# An antibody against a bacterial mannose-6-phosphate isomerase domain

Our target is a bacterial protein annotated as containing a mannose-6-phosphate isomerase type II C-terminal domain, and this sequence may be just one domain of it.

Target: MQIIEKPWGQEEIIEINDRYMMKRLTMWKGHSCSLQYHNQKKETIFVLSGRLRISLGPNKDELSSRVYTKGETITISPGEIHRMEGVEDSVYLEASTPELDDVVRLADSYGRSAE

The binder is an antibody Fv, made of heavy and light variable domains.

Starting design: VH: EVQLQQSGPELVQPGASVKISCKTSGYSYAFYYLHWVKQSHGKSLEWIGGIDLNTGRTSYKQSFKDKATLTVDKSSSTAYMELNSLTSEDSAVYYCATYLMDYWGQGTLVTVSA VL: DILLTQSPAILSVSPGERVSFSCRASQSIDYELHWFQQRINGSPRLLIEYAKSLFSGIPSRFSGSGSGTDFTLTINSVESEDIADYYCQQGFQKPYTFGSGTKLEIK

This is the structural model for those sequences.
């Protein structure tokens, strides 16, 4: 089982094959991933624990945010700009289509001030 | 153990083509995608593009779109890069690397000479 | 394309000294910055991923820091086996790019 350590938490790869990917992710409190979208990848997030803020929208200036907790889900479609942020230490599952290199990160995705 | 074994050095004439292979073994998840990277003598590394080994889907740096063609043979776990219309500017060592760039091939030297 | 500027081009230090390698991105790349070592006649070797995460099997004398545009690789006590070229690489946005490198020499 491959674990990838990130500054915001970690990704544990549960499964990758030619049909789907499945990951378990940890997002630490006060951290976030990049603002991004996918051209083809579709993914479903299932929150296992914690309080995960998920921002979603058609462009970086029109994002809506909601806090997700245990058992809550959201499906992110191709083209939807999104970001996950830990309001608390959070663990979630990601199931997706298998496009590994299908990520477009936005240049101004580090929305927090440099403190 | 994950291994990427590249084909041997090539000495070719200007205007010719060359096809470099990268055979993967060991770890199936790491082999669902490969990067290709160029390193000219005394210069930095340059990303050429990459290929999804399951779907054959490719992406290229714009400057390599007309120079390089990436393909895969899934039955042999071998990826290929073909470089066409070779010039002296194409003389370099070429690497394949896994998706996370944690494993690299040994490199393939291509020398283009008259 | 995102330009990665590494400085200095050459570092010459004595064994046991602390050294730092600088990498500056032309735009924010969040934490998507990775460090590689390349010894003479060798392939690149991943040292640090995602700015600060020490890759498995890499000695603890290596560390990384930074985010956004300014990143640092540090060797806290240089050893003779550390003679190599060091590259930063951004995985934030295609085309992926590498810095021009810093050569470490030990006297």
């Amino acid at each position: 089982m491959q674990i990838i350590e990130k500054p915001w938490g970690q990704e544990e790869i549960i499964e990758i094959n030619d049909r789907y990917m499945m990951k378990r992710l940890t997002m630490w409190k006060g951290h976030s991933c990049s603002l991004q979208y996918h051209n083809q990848k579709k993914e479903t997030i299932f929150v296992l624990s914690g309080r995960l803020r998920i921002s979603l929208g058609p462009n970086k200036d029109e994002l809506s945010s909601r806090v997700y907790t245990k058992g809550e889900t959201i499906t992110i479609s191709p083209g939807e700009i999104h970001r996950m942020e830990g309001v608390e230490d959070s663990v979630y599952l990601e199931a997706s289509t298998p496009e590994l290199d299908d990520v477009v990160r936005l240049a101004d995705s580090y929305g927090r001030s440099a403190e | 153990e994950v291994q990427l074994q590249q084909s041997g050095p090539e000495l070719v004439q200007p205007g010719a083509s060359v096809k470099i292979s990268c055979k993967t073994s060991g770890y199936s998840y790491a082999f669902y995608y490969l990067h290709w990277v160029k390193q000219s003598h005394g210069k930095s590394l340059e990303w050429i593009g990459g290929i999804d080994l399951n779907t054959g889907r490719t992406s290229y740096k714009q400057s390599f779109k007309d120079k390089a063609t990436l393909t895969v043979d899934k039955s042999s776990s071998t990826a290929y890069m073909e470089l066409n219309s070779l010039t002296s500017e194409d003389s370099a060592v070429y690497y394949c690397a896994t998706y996370l760039m944690d494993y690299w091939g040994q490199g393939t030297l291509v020398t283009v000479s008259a | 394309d995102i330009l990665l500027t590494q400085s200095p081009a050459i570092l010459s230090v004595s064994p046991g000294e602390r050294v730092s390698f600088s990498c500056r991105a032309s735009q924010s790349i969040d934490y998507e910055l990775h460090w590689f070592q390349q010894r003479i006649n060798g392939s690149p070797r991943l040292l640090i991923e995602y700015a600060k995460s020490l890759f498995s099997g890499i000695p603890s004398r290596f560390s990384g820091s930074g985010s956004g545009t300014d990143f640092t690789l540090t060797i806290n006590s240089v050893e003779s086996e550390d003679i190599a070229d060091y590259y930063c690489q951004q995985g934030f946005q295609k085309p992926y790019t590498f810095g021009s490198g810093t050569k470490l020499e030990i006297k």

The site combines strand residues I4, E5, I13 and I16 with loops that include K6 to W8, S34, and much of P98 to D108. Target residues have no prefix, while antibody residues carry H: or L: and are numbered sequentially along each chain. Every structure and binding outcome here is predicted, not measured.

Each mutant is compared with the parent sequence, meaning the best design so far. Swaps come in pairs, so we cannot assign an outcome to either one alone.

## The flanks of the site

We begin with Y to P at position H:32 and K to R at position L:94. The tyrosine rests against I16 and N17, while the lysine makes a salt bridge with D101 and hydrogen-bonds to its backbone.

The modelled interaction gets much weaker, and no reliable placement emerges. Proline removes an aromatic surface and constrains the loop, and arginine, though still positive, may fit D101 differently.

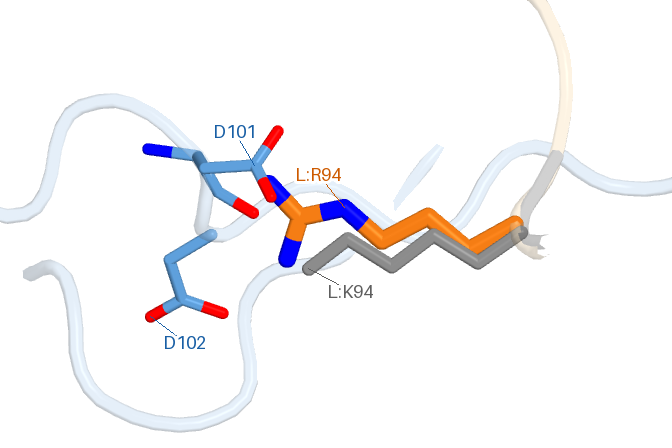
K to R at position L:94 is overlaid on the parent pose near D101 and D102, with the old side chain gray, the new one orange and target residues blue. Here and below, any dashes link polar atoms that lie close in one sampled model; the discussion ignores those that don't recur across predictions.

Next come Q to R at position L:27 and E to L at position L:32. The glutamine grazes A107, and the glutamate lies against R105 in a salt bridge.

This mutant is a far poorer predicted binder, with no dependable pose. Leucine cannot pair with the charge on R105, which is a plausible cause.

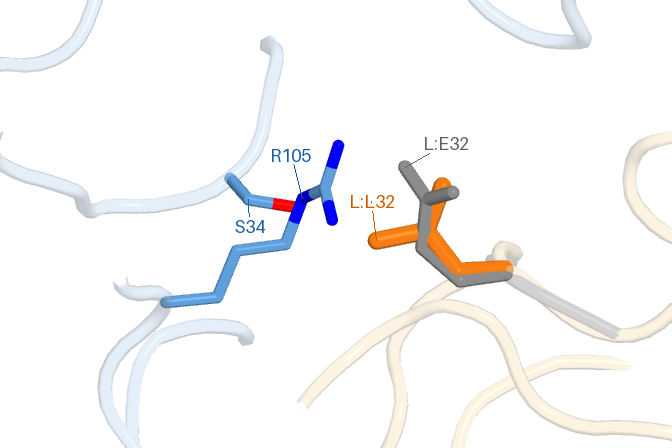
E to L at position L:32 is overlaid on the parent pose beside S34 and R105.

Now consider A to R at position H:30 and F to L at position H:31. Neither original residue touches the target consistently.

The pair is computed to be favorable, and both swaps enter the parent sequence. H:R30 hydrogen-bonds to Q2, while H:L31 still has no steady contact. Arginine's length probably brings a donor within reach of the glutamine, although leucine might help indirectly.

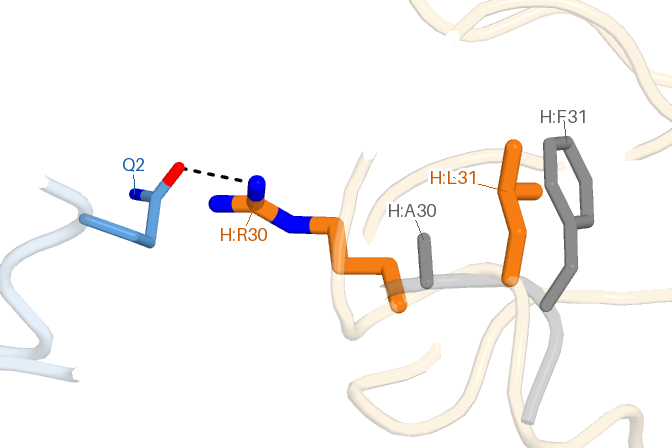
A to R at position H:30 and F to L at position H:31 are shown with Q2.

## The light loops and the heavy-chain tyrosines

Back on the light chain, we have S to Q at position L:28 and E to W at position L:32. The serine only brushes D108, and the glutamate is the partner of R105.

The calculation strongly disfavors this mutant and cannot settle on an arrangement. Tryptophan can stack against arginine, but here its bulk and lack of charge may make it a poor substitute.

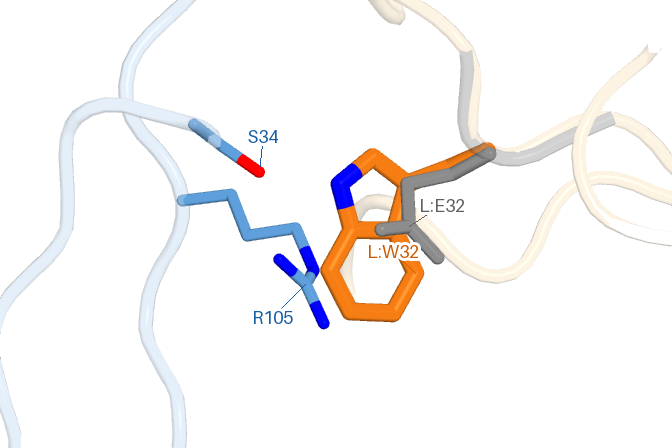
E to W at position L:32 is overlaid on the parent pose with S34 and R105.

Take the neighboring swaps Y to H at position H:32 and Y to Q at position H:33. The first tyrosine covers I16 and N17. The second lies against L100 and D101 and hydrogen-bonds to that aspartate.

Predicted binding weakens sharply, leaving the geometry uncertain. Both replacements are smaller and more polar, so they probably cover the target's hydrophobic side chains less well.

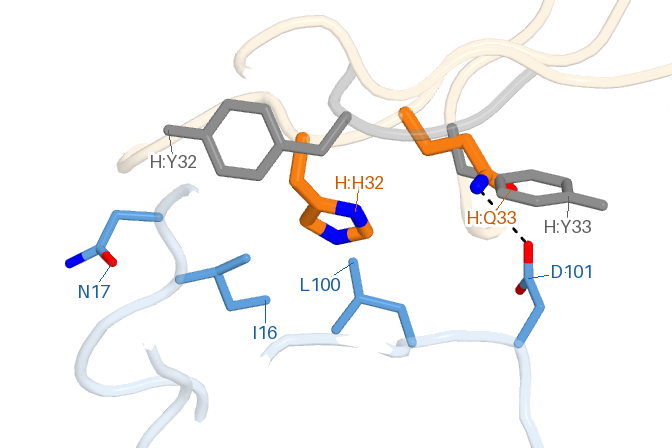
Y to H at position H:32 and Y to Q at position H:33 appear with I16, N17, L100 and D101.

Another mutant combines D to T at position L:30 with E to Y at position L:49. In this parent the aspartate hydrogen-bonds to the backbone of Y110, and the framework glutamate has no regular target contact.

The combination is computed to be highly unfavorable, without a trustworthy pose. Threonine may be unable to replace the carboxylate, or the framework tyrosine may disturb nearby loops.

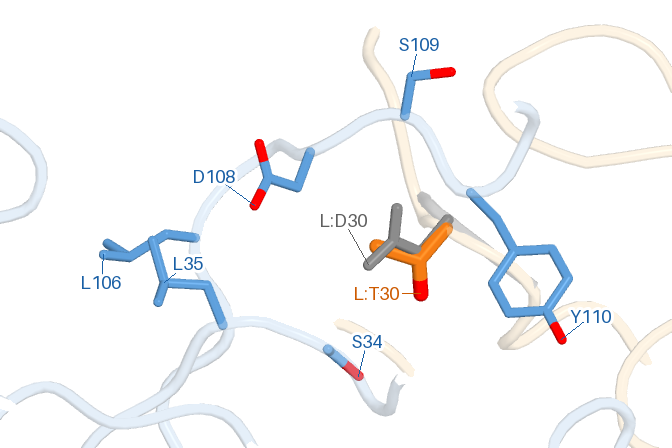
D to T at position L:30 is overlaid on the parent pose among S34, L35, L106 and D108 to Y110.

What about Y to F at position H:99 with G to Y at position L:91? The tyrosine leans on target L100, and the glycine makes only glancing contact with R105.

We get a much poorer predicted binder that the model cannot place with confidence. Phenylalanine loses only a hydroxyl, whereas a ring in place of glycine could crowd the interface. Crowding is the easier explanation, though unproven.

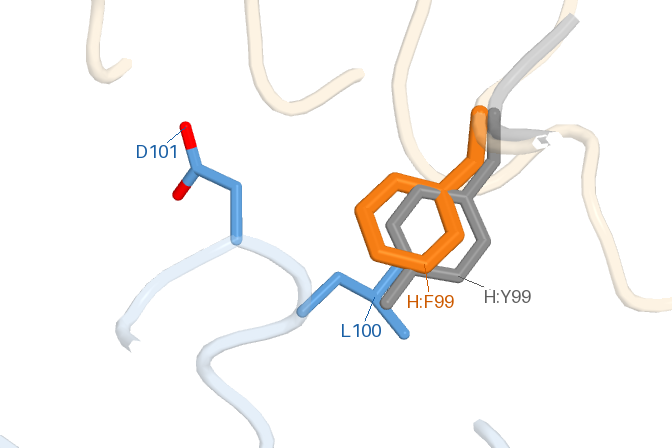
Y to F at position H:99 is overlaid on the parent pose near L100 and D101.

## Around the first heavy loop

Here the swaps are R to A at position H:30 and L to P at position H:34. The arginine hydrogen-bonds to Q2, and the leucine makes no lasting contact.

The modelled interaction gets weaker. Neither new residue holds on to the target, and the bond from H:30 to Q2 is gone. That fits a useful role for arginine, but proline could also distort the base of the loop.

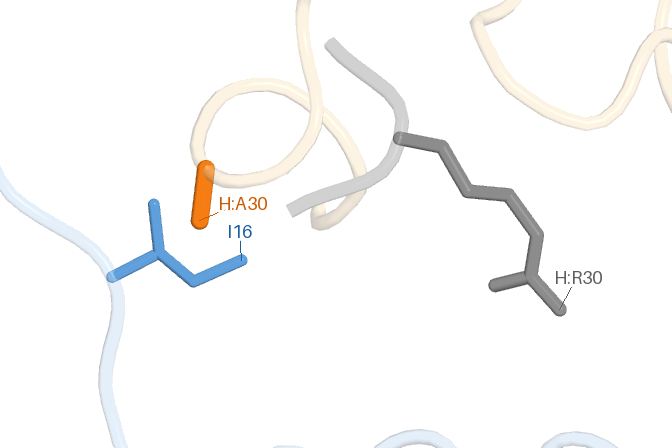
R to A at position H:30 is shown near I16, with the parent overlaid on the mutant's pose.

Now pair Y to L at position H:33 with S to D at position L:53. The tyrosine contacts L100 and hydrogen-bonds to D101, while the serine skims E5 and K6.

This is heavily disfavored by the calculation, and no clear binding mode appears. Leucine has no hydroxyl to offer D101, and the new aspartate may be repelled by E5.

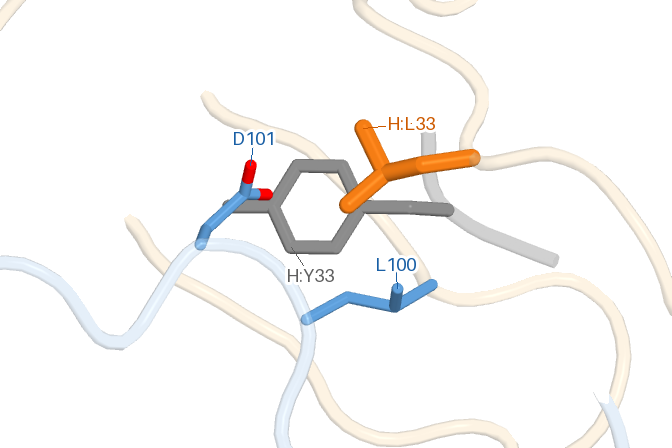
Y to L at position H:33 is shown with L100 and D101.

## The aromatic surfaces and the D101–R105 loop

We turn to Y to D at position L:50 and F to M at position L:92. The tyrosine sits against I4 and K6, and the phenylalanine against R105 and A107.

The mutant is a far poorer predicted binder. L:D50 gains a salt bridge with K6 and touches P7, and L:D30 picks up a salt bridge with R112. However, L:50 loses I4, and L:M92 keeps R105 but loses A107. The new charge pairs apparently cannot make up for the lost aromatic packing.

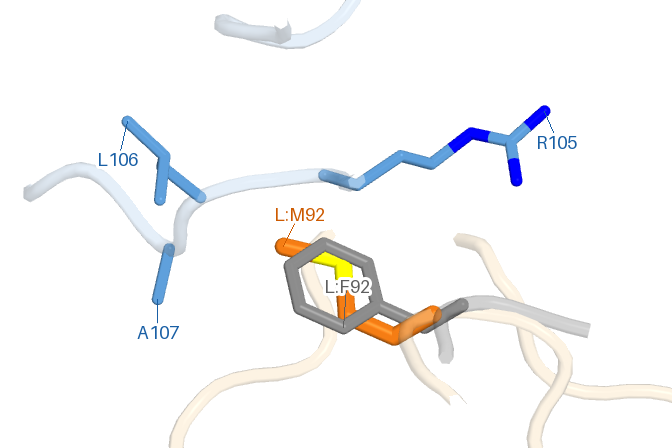
F to M at position L:92 is shown beside R105, L106 and A107.

Consider Y to G at position L:31 and Y to F at position L:50. The former tyrosine nestles against P7, W8 and Y110 and hydrogen-bonds to W8. The latter covers I4 and K6.

The modelled interaction gets far weaker, and its geometry is unresolved. Glycine discards a whole side chain, which seems likelier to matter than the hydroxyl missing at L:50.

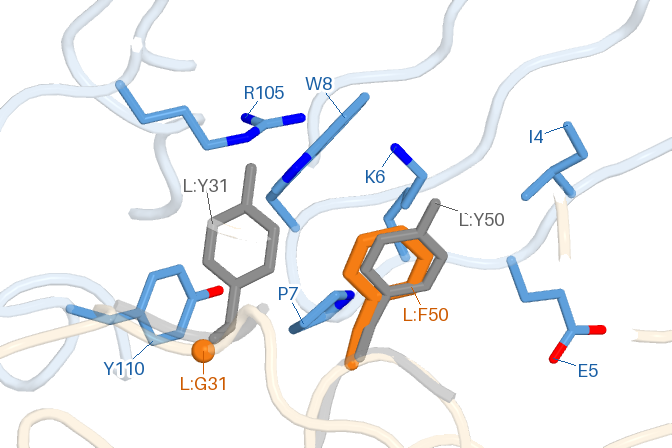
Y to F at position L:50 and Y to G at position L:31 are overlaid on the parent pose with I4 to W8, R105 and Y110.

Then we have Y to L at position H:99 and K to F at position L:94. These residues meet neighbors on the target, the tyrosine touching L100 and the lysine pairing with D101.

The calculation finds this very unfavorable and gives no convincing complex. Phenylalanine would leave D101 without its positive partner, and leucine may fit less snugly than the ring.

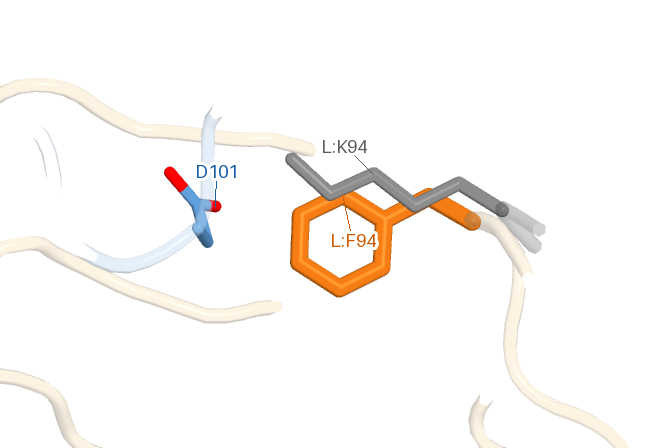
K to F at position L:94 is overlaid on the parent pose next to D101.

The next swaps are Y to E at position H:33 and E to D at position L:32. The tyrosine engages L100 and D101, and the glutamate bridges to R105.

Predicted binding falls steeply, with no secure pose. Glutamate at H:33 would face the like charge of D101, and the shorter aspartate may struggle to reach R105.

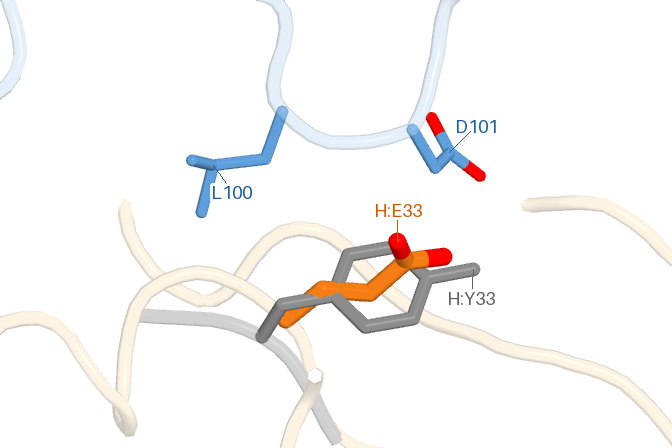
Y to E at position H:33 is overlaid on the parent pose with L100 and D101.

## Near S34 and Q40

Take D to N at position L:30 with F to Y at position L:92. The aspartate bonds to the Y110 backbone, and the phenylalanine rests on R105 and A107.

This mutant is strongly disfavored by the calculation, and its placement is doubtful. The parent's contacts do not readily explain so large an effect, though lost charge or an ill-fitting hydroxyl could contribute.

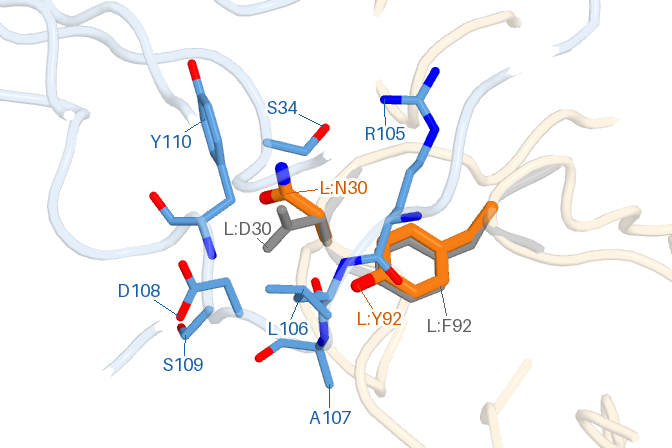
D to N at position L:30 and F to Y at position L:92 are overlaid on the parent pose with S34 and R105 to Y110.

Now combine R to Y at position H:57 with D to E at position L:30. The arginine lies against Q40 and hydrogen-bonds to it, and the aspartate again meets the Y110 backbone.

This is a better predicted binder, and both swaps join the parent sequence. H:Y57 only grazes N39 and Q40. L:E30 touches and hydrogen-bonds to S34, despite the nearby like charge of D108. Unlike threonine and asparagine, glutamate keeps the carboxylate, and its extra reach may help. Still, the contacts do not fully explain the gain.

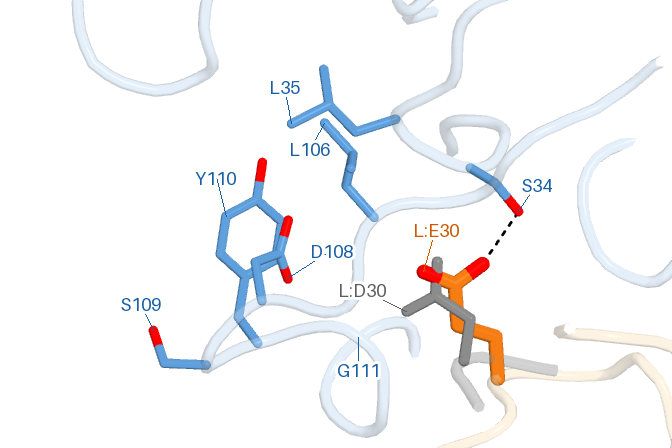
D to E at position L:30 is shown among S34, L35, L106 and D108 to G111.

## The whole interface

That mutant is the best design overall, carrying H:R30, H:L31, H:Y57 and L:E30. It is a far better predicted binder than the starting design, with moderate confidence in the modelled interface.

Final design: VH: EVQLQQSGPELVQPGASVKISCKTSGYSYRLYYLHWVKQSHGKSLEWIGGIDLNTGYTSYKQSFKDKATLTVDKSSSTAYMELNSLTSEDSAVYYCATYLMDYWGQGTLVTVSA VL: DILLTQSPAILSVSPGERVSFSCRASQSIEYELHWFQQRINGSPRLLIEYAKSLFSGIPSRFSGSGSGTDFTLTINSVESEDIADYYCQQGFQKPYTFGSGTKLEIK

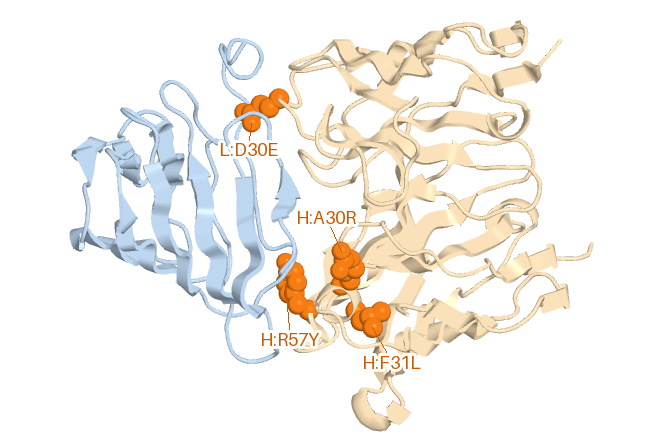
The final complex shows the target in pale blue, the binder in pale orange and side chains changed from the start as orange spheres.

So what does this target want? The predictions favor keeping charged partners for its central loop: L:K94 for D101, supported by hydrogen bonds from H:Y33 and L:Y96, and L:E32 for R105. They favor aromatic cover around these pairs, with H:Y29 and H:Y32 on I16, H:Y33 and H:Y99 on L100, L:Y31 on P7 and W8, L:Y50 on I4 and K6, and L:F92 on R105 to A107. At the edges, the favored designs have long polar side chains, arginine at H:30 for Q2 and glutamate at L:30 for S34.

With the caution that every swap had a companion, the predictions argue against trading aromatic packing for salt bridges, neutralizing L:30, putting acids beside D101 or E5, adding bulk at L:91, or introducing proline in the first heavy loop. Even conservative swaps at L:32 and L:94 appear only in much poorer predicted binders.